Researcher: The surface this nanobody covers is a patch of strands and loops on a copper-binding protein from Pseudomonadota.

The target is MLLFAGAAFAQSHQATGVVKRIDAAKGVVSLKHEAIKSLNWPGMTMDFNVRDPKLIVGVKPDQQVKFEFVEDKGRYVITSIR

The starting nanobody is QVQLVESGGGSVQAGGSLRLSCVASGDTFSIKIMGWFRQAPGKEREGVAALFTSTGNKYYADSVKGRFTVSLDNAKNTVYLQMNSLKPEDTALYYCAAGTRPGRPLVNPSDVAYWGQGTQVTVSA

Modelled complex:
């Protein structure tokens, strides 16, 4: 997909993984994700930030999910999870 | 400033094991991620294994998963790489690496804030 020239856009990354832990109070979801080609990342378990708590309503440990995230100021913030 | 000093490299036959150590000194509170890269002759430096110091979560390159284990001894500021079932293709110079940005995994060399000098691992058939 061709991105428009001009203003820099935060690149969204798409991934699949299994939920390992949810800390709603801290806004953190731990995901064991498959490799993410857009970042050249191997499969790993890492923490992602969740700023909108509605995104994780009904999300449970051991659930397989598809999710999207962006990097914002050195943190990886989930923008969708389904 | 952080200094990283590796040890434990050497020569071993295929199927053998080695344990690498890396001692961190200096401003060790700034270290958020520690791990290992390797560089085989004629190849680019690639990430091998790392862990996040705050959570203890670990990750591995696919080529070493199930054979290598990364671990951290916080009291000694030492990260280890236990390498089992070694193969000739594991032959490389192994570098200790540290990052200072919370939550940023060490995948590309540009993610690394501090490097060790490297320790050679040679695996013969």
């Amino acid at each position: 997909m061709l991105l428009f020239a001009g203003a820099a856009f935060a690149q969204s990354h798409q991934a699949t993984g299994v939920v390992k832990r949810i800390d709603a109070a801290k806004g953190v979801v731990s995901l064991k994700h498959e490799a993410i080609k857009s970042l050249n990342w191997p499969g790993m378990t890492m923490d992602f930030n969740v700023r909108d708590p509605k995104l994780i309503v009904g999300v449970k440990p051991d659930q397989q999910v598809k999710f999207e995230f962006v990097e914002d100021k050195g943190r990886y913030v989930i923008t969708s999870i389904r | 400033q952080v200094q990283l000093v590796e040890s434990g490299g050497g020569s071993v036959q295929a199927g053998g094991s080695l344990r690498l150590s890396c001692v961190a000194s200096g401003d060790t509170f700034s270290i958020k991620i520690m791990g290992w890269f390797r560089q085989a002759p004629g190849k680019e430096r690639e990430g091998v294994a790392a862990l996040f110091t705050s959570t203890g979560n670990k990750y591995y390159a696919d080529s070493v998963k199930g054979r290598f284990t990364v671990s951290l001894d916080n009291a000694k500021n030492t990260v280890y790489l236990q390498m089992n079932s070694l193969k000739p293709e594991d032959t490389a110079l192994y570098y200790c690496a540290a990052g200072t940005r919370p939550g940023r995994p060490l995948v590309n060399p540009s993610d690394v804030a501090y490097w060790g000098q490297g320790t050679q691992v040679t695996v013969s058939a």

Numbering runs sequentially along each chain, without an antibody scheme. What lies on that patch?

Modeller: The target offers hydrophobic Trp41 and Pro42 in a loop, then Met44, Thr45, Met46 and acidic Glu71 on strands. The binder meets them with CDR2 and CDR3. Every structure and binding outcome here is a computer prediction, with nothing measured. Each variant is compared with the incumbent, the best design so far.

Researcher: How do P102I and R104F fare in CDR3?

Modeller: They rank far worse. Binder Pro102 only grazes target Gly74, but Arg104 forms a salt bridge with target Glu71, which phenylalanine cannot replace. The variant has no reliable pose, so its contacts are unknown.

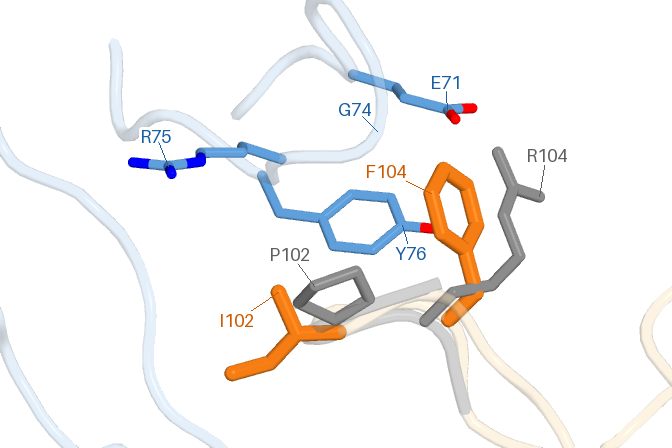
P102I and R104F overlaid on the incumbent's pose near Glu71 and Gly74, with old side chains gray, new ones orange and target residues blue. These views use one predicted model apiece and draw its polar contacts as dashes; the description keeps to bonds found in a majority of the models.

Researcher: And P102L with G103D?

Modeller: Also far worse, with no dependable placement. Binder Gly103 brushes target Met46 and Tyr76. Aspartate might restrict the loop or repel the target's Glu71, though losing the proline could matter too.

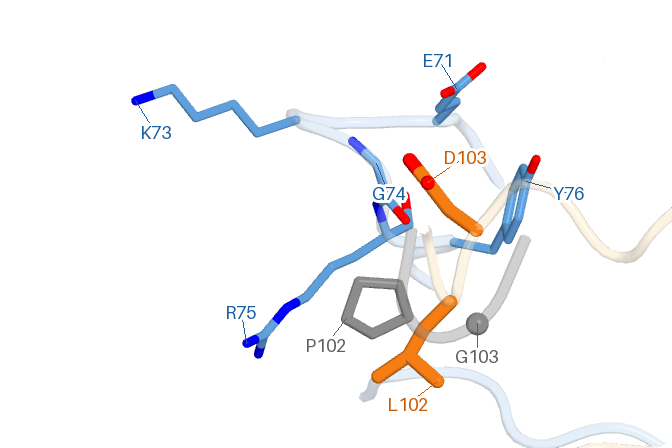
P102L and G103D overlaid on the incumbent's pose near Glu71, Gly74 and Tyr76.

Researcher: What about G103L and R104Y?

Modeller: That variant ranks worse, and its pose is uncertain. Leucine adds bulk where the binder had no side chain, while tyrosine removes the positive charge facing target Glu71.

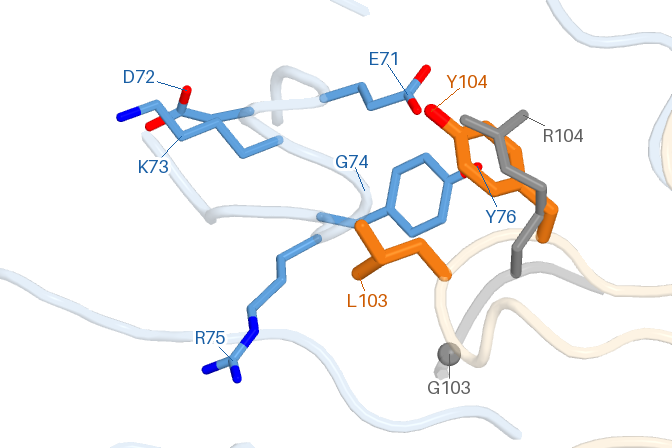
G103L and R104Y overlaid on the incumbent's pose near Glu71 and Tyr76.

Researcher: What happens with I33A in CDR1 and K58T in CDR2?

Modeller: The pair ranks far better and becomes the incumbent. Neither position holds a steady target contact, before or after. Elsewhere, binder Val107 gains packing against target Pro42, and binder Asn108 a hydrogen bond to target Asn40. Smaller side chains may let the loops settle differently, but neither mutation can be credited alone.

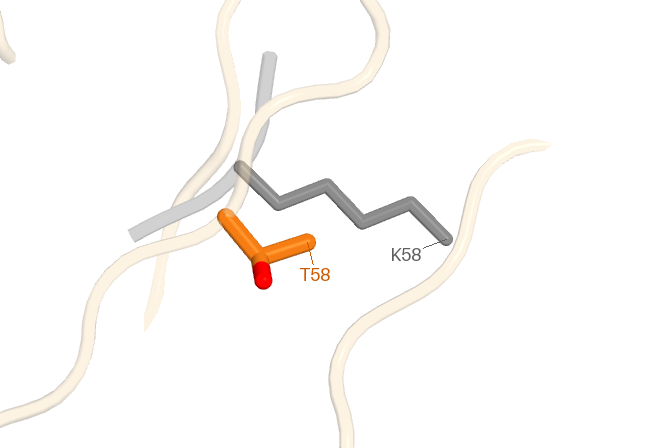
K58T, with no target residue close enough to draw.

Researcher: On that incumbent, how about T28I in CDR1 and P105L in CDR3?

Modeller: Far worse. Binder Thr28 has no lasting contact, whereas Pro105 nestles against target Trp41, Met44 and Met46. Leucine is also hydrophobic, but lacks the ring that constrains the backbone, which may be why no clear pose emerges.

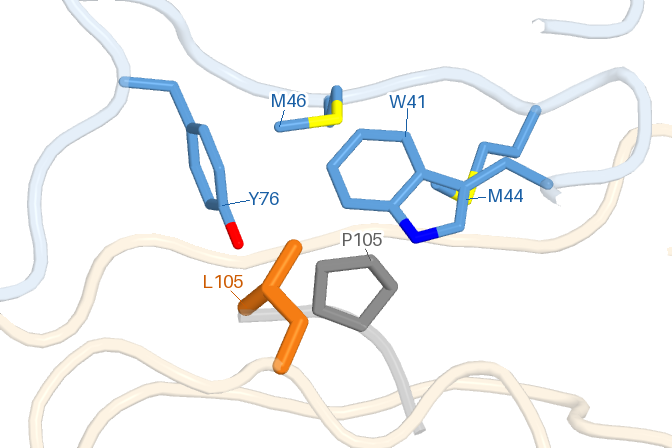
P105L beside Trp41, Met44, Met46 and Tyr76.

Researcher: Suppose P105L comes with R104Y?

Modeller: The ranking is again far worse, without a trustworthy pose. This replaces both the binder's partner for target Glu71 and its proline against the hydrophobic cluster.

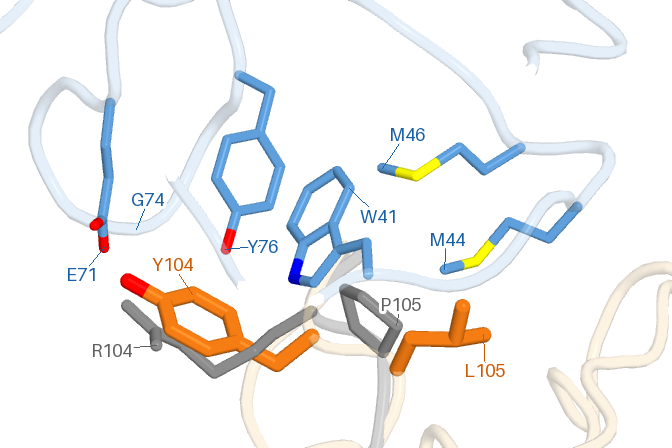
P105L and R104Y overlaid on the incumbent's pose near Trp41, Met44 and Glu71.

Researcher: And R104H with P105Y?

Modeller: It ranks far worse and cannot be placed reliably. Histidine is shorter than arginine and mostly neutral, so probably a poor partner for target Glu71. Tyrosine may be too large for the proline's seat.

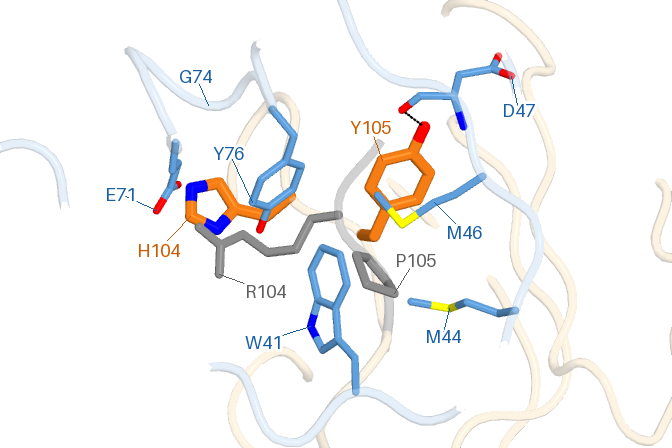
P105Y and R104H near Trp41, Met46 and Glu71.

Researcher: What do Y59W in CDR2 and P102T in CDR3 do?

Modeller: They rank better, and both carry forward. Binder Trp59 lies against target Pro42 and Met44, as tyrosine did. Binder Thr102 keeps the packing on target Arg75 that proline has in the outgoing incumbent, while binder Phe52 loses contact with Met44. Tryptophan's broader ring may cover the patch more fully, but the contacts alone don't explain the gain.

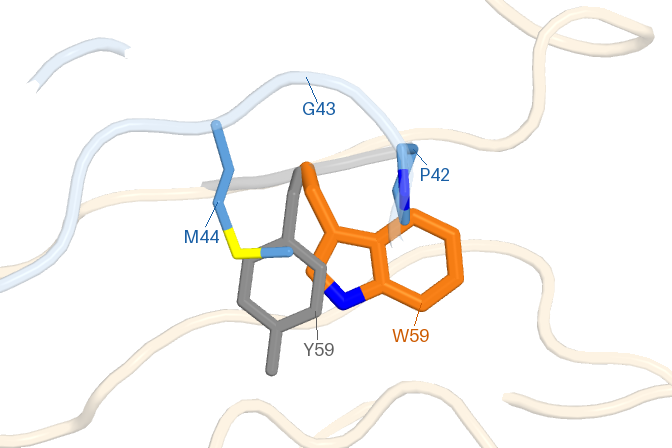
Y59W beside Pro42, Gly43 and Met44.

Researcher: What if W59Y restores the tyrosine, alongside R104H?

Modeller: That ranks far worse, with no settled pose. Tyrosine served at binder position 59 in earlier incumbents, so I suspect losing arginine's salt bridge to target Glu71 matters more.

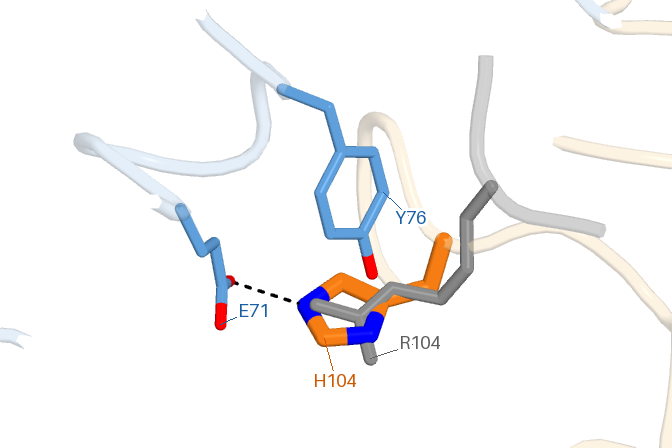
R104H near Glu71 and Tyr76.

Researcher: How about F52V in CDR2 with N108V in CDR3?

Modeller: Far worse, and the placement is unclear. In the incumbent, Phe52 rests on target Met46, and Asn108 hydrogen-bonds to target Asn40 and the Leu39 backbone. Valine has less reach than phenylalanine and no polar side-chain group to replace asparagine's.

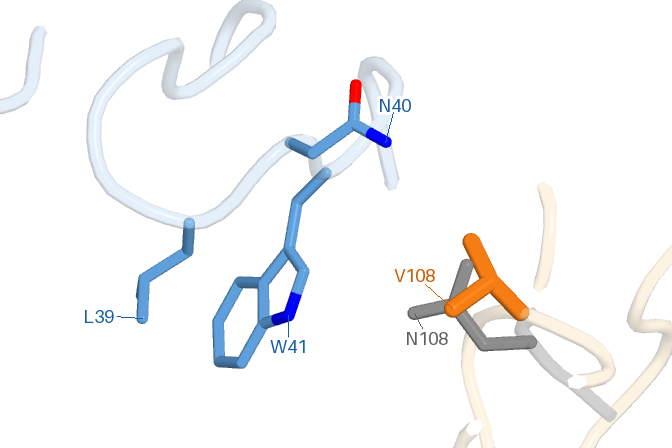
N108V beside Leu39, Asn40 and Trp41.

Researcher: And N57D with W59Y, both in CDR2?

Modeller: This variant ranks far worse. Binder Asp57 still lies against target Thr45 but loses asparagine's hydrogen bond to its backbone, plausibly because aspartate cannot donate one. Binder Tyr59 retains target Pro42 and Met44, and binder Phe52 regains Met44, but binder Asn108 loses its bond to target Leu39. The reversion may share the cost.

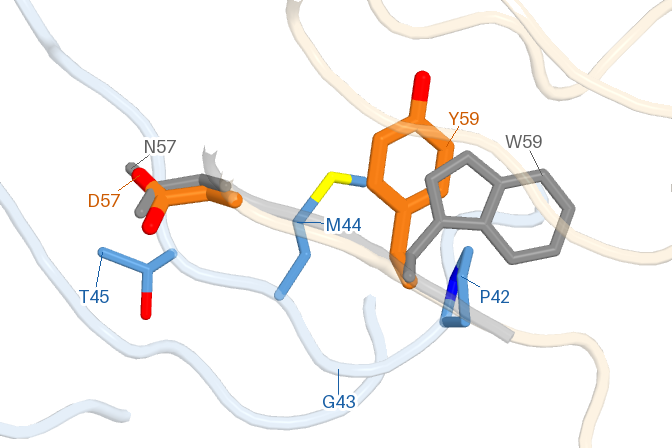
W59Y and N57D beside Pro42, Met44 and Thr45.

Researcher: What comes of F52Y and W59I?

Modeller: A far worse ranking, with no credible pose. The binder's new hydroxyl may sit poorly by target Met46, and isoleucine offers no flat ring to target Pro42 and Met44.

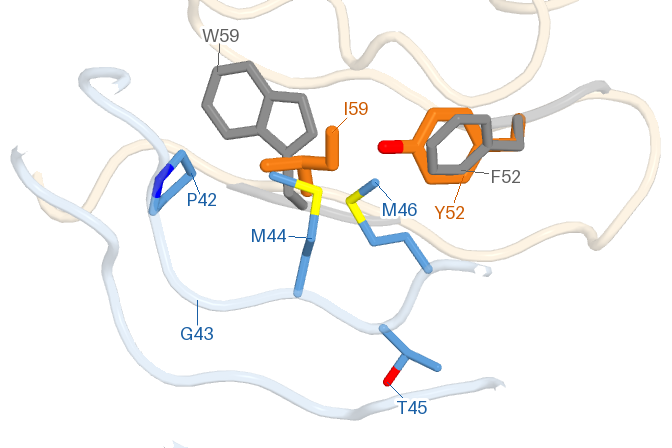
W59I and F52Y overlaid on the incumbent's pose near Pro42, Met44 and Met46.

Researcher: What about T58A in CDR2 and R101P in CDR3?

Modeller: They rank far worse. Binder Thr58 and Arg101 only skim target Met44 and Glu71, respectively, and their replacements make no steady contact. Binder Thr102 shifts from target Arg75 to Gly74, binder Gly103 gains a backbone hydrogen bond with Gly74, and binder Asn57 loses its bond to target Thr45. These marginal positions may help arrange their neighbours.

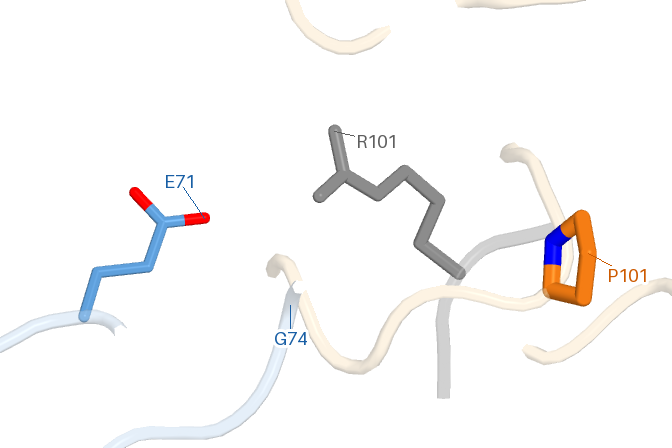
R101P near Glu71 and Gly74.

Researcher: How does G103A with P105L compare?

Modeller: Far worse, and it lacks a firm pose. Alanine adds just a methyl near target Met46 and Tyr76, so I suspect the leucine, which has cost rank with every partner tried, though it never appears alone.

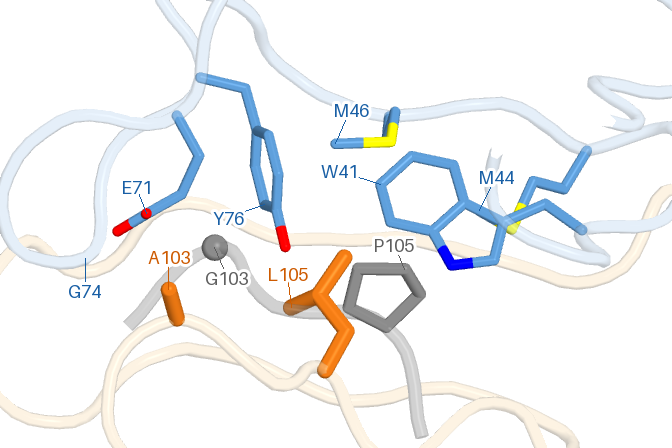
P105L and G103A near Trp41, Met44, Met46 and Tyr76.

Researcher: And T102E with P105F?

Modeller: The pair ranks far worse. Glutamate could in principle pair with target Arg75, but no reliable pose supports that. Phenylalanine may crowd the target cluster where binder Pro105 sits.

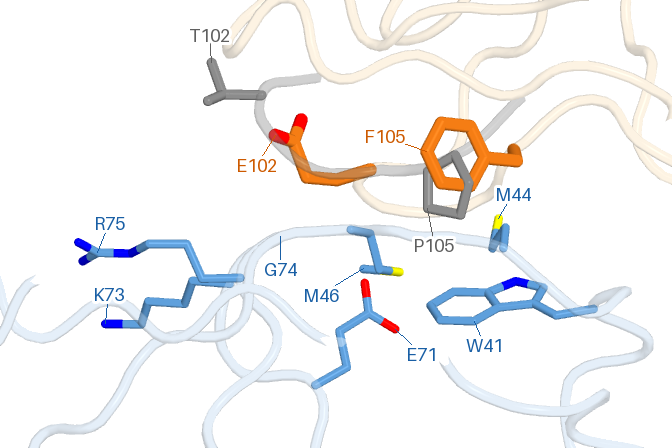
P105F and T102E near Trp41, Met44, Met46 and Arg75.

Researcher: What about P105I and V107N in CDR3?

Modeller: Far worse, with the binding arrangement unresolved. Binder Val107 covers target Trp41 and Pro42, a nonpolar surface likely to suit asparagine poorly, while isoleucine gives up proline's rigidity.

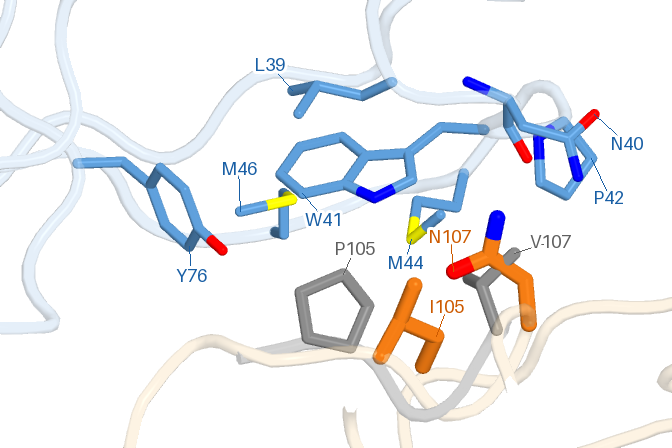
P105I and V107N overlaid on the incumbent's pose near Trp41, Pro42 and Met44.

Researcher: Suppose R104P and P105G move the proline back one place?

Modeller: It ranks far worse and finds no convincing pose. The binder loses its salt-bridging arginine, and glycine offers no side chain to target Trp41 and the methionines. Bulk alone is therefore unlikely to explain the results at binder position 105.

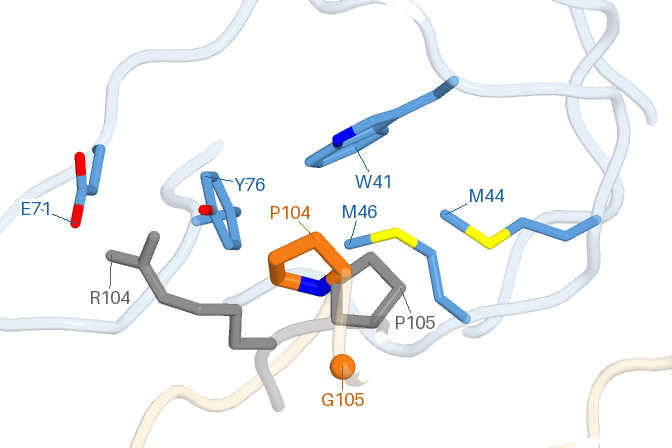
R104P and P105G near Trp41, Met44, Met46 and Glu71.

Researcher: And T102D with N108M?

Modeller: That ranks far worse, again with an uncertain pose. Aspartate might attract target Arg75, but methionine cannot reproduce binder Asn108's hydrogen bonds to target Leu39 and Asn40. Either mutation could be responsible.

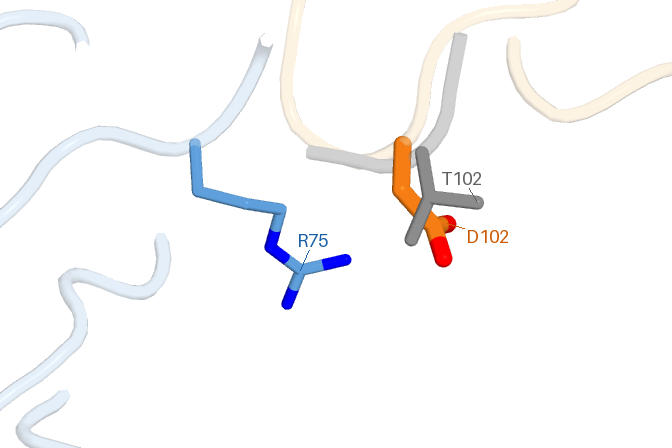
T102D overlaid on the incumbent's pose beside Arg75.

Researcher: Which design stands best overall?

Modeller: The one carrying I33A, K58T, Y59W and P102T. It ranks far better than the start, with moderate confidence in its predicted interface.

Its sequence is QVQLVESGGGSVQAGGSLRLSCVASGDTFSIKAMGWFRQAPGKEREGVAALFTSTGNTWYADSVKGRFTVSLDNAKNTVYLQMNSLKPEDTALYYCAAGTRTGRPLVNPSDVAYWGQGTQVTVSA

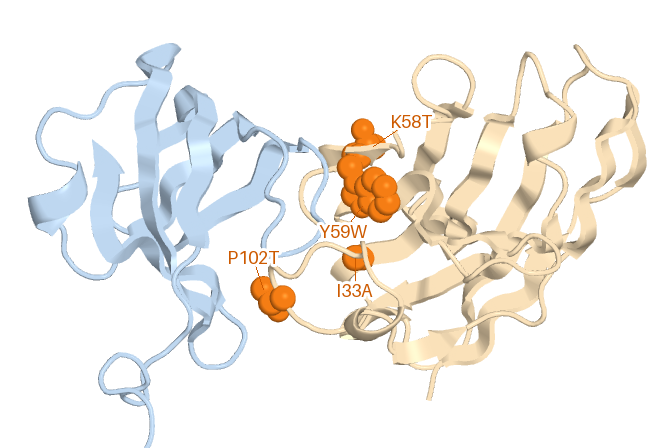
The final complex, with the target pale blue, the binder pale orange and side chains changed from the start as orange spheres.

Researcher: So what does this target want from a binder?

Modeller: The predictions favor compact, rigid Pro105 against target Trp41, Met44 and Met46, flanked by nonpolar Val107 and aromatic Phe52 and Trp59. Around that core, they favor positively charged Arg104 for target Glu71, and the amides of Asn57 and Asn108 for hydrogen bonds to target Thr45, Leu39 and Asn40. The better designs also carry smaller side chains at binder positions 33 and 58, with threonine at 102 against target Arg75.

Because mutations come in pairs, these individual preferences are inferences. On that basis, avoid replacing the binder's Pro105 or Arg104, enlarging its Gly103, or giving up the hydrogen bonds of its Asn57 and Asn108.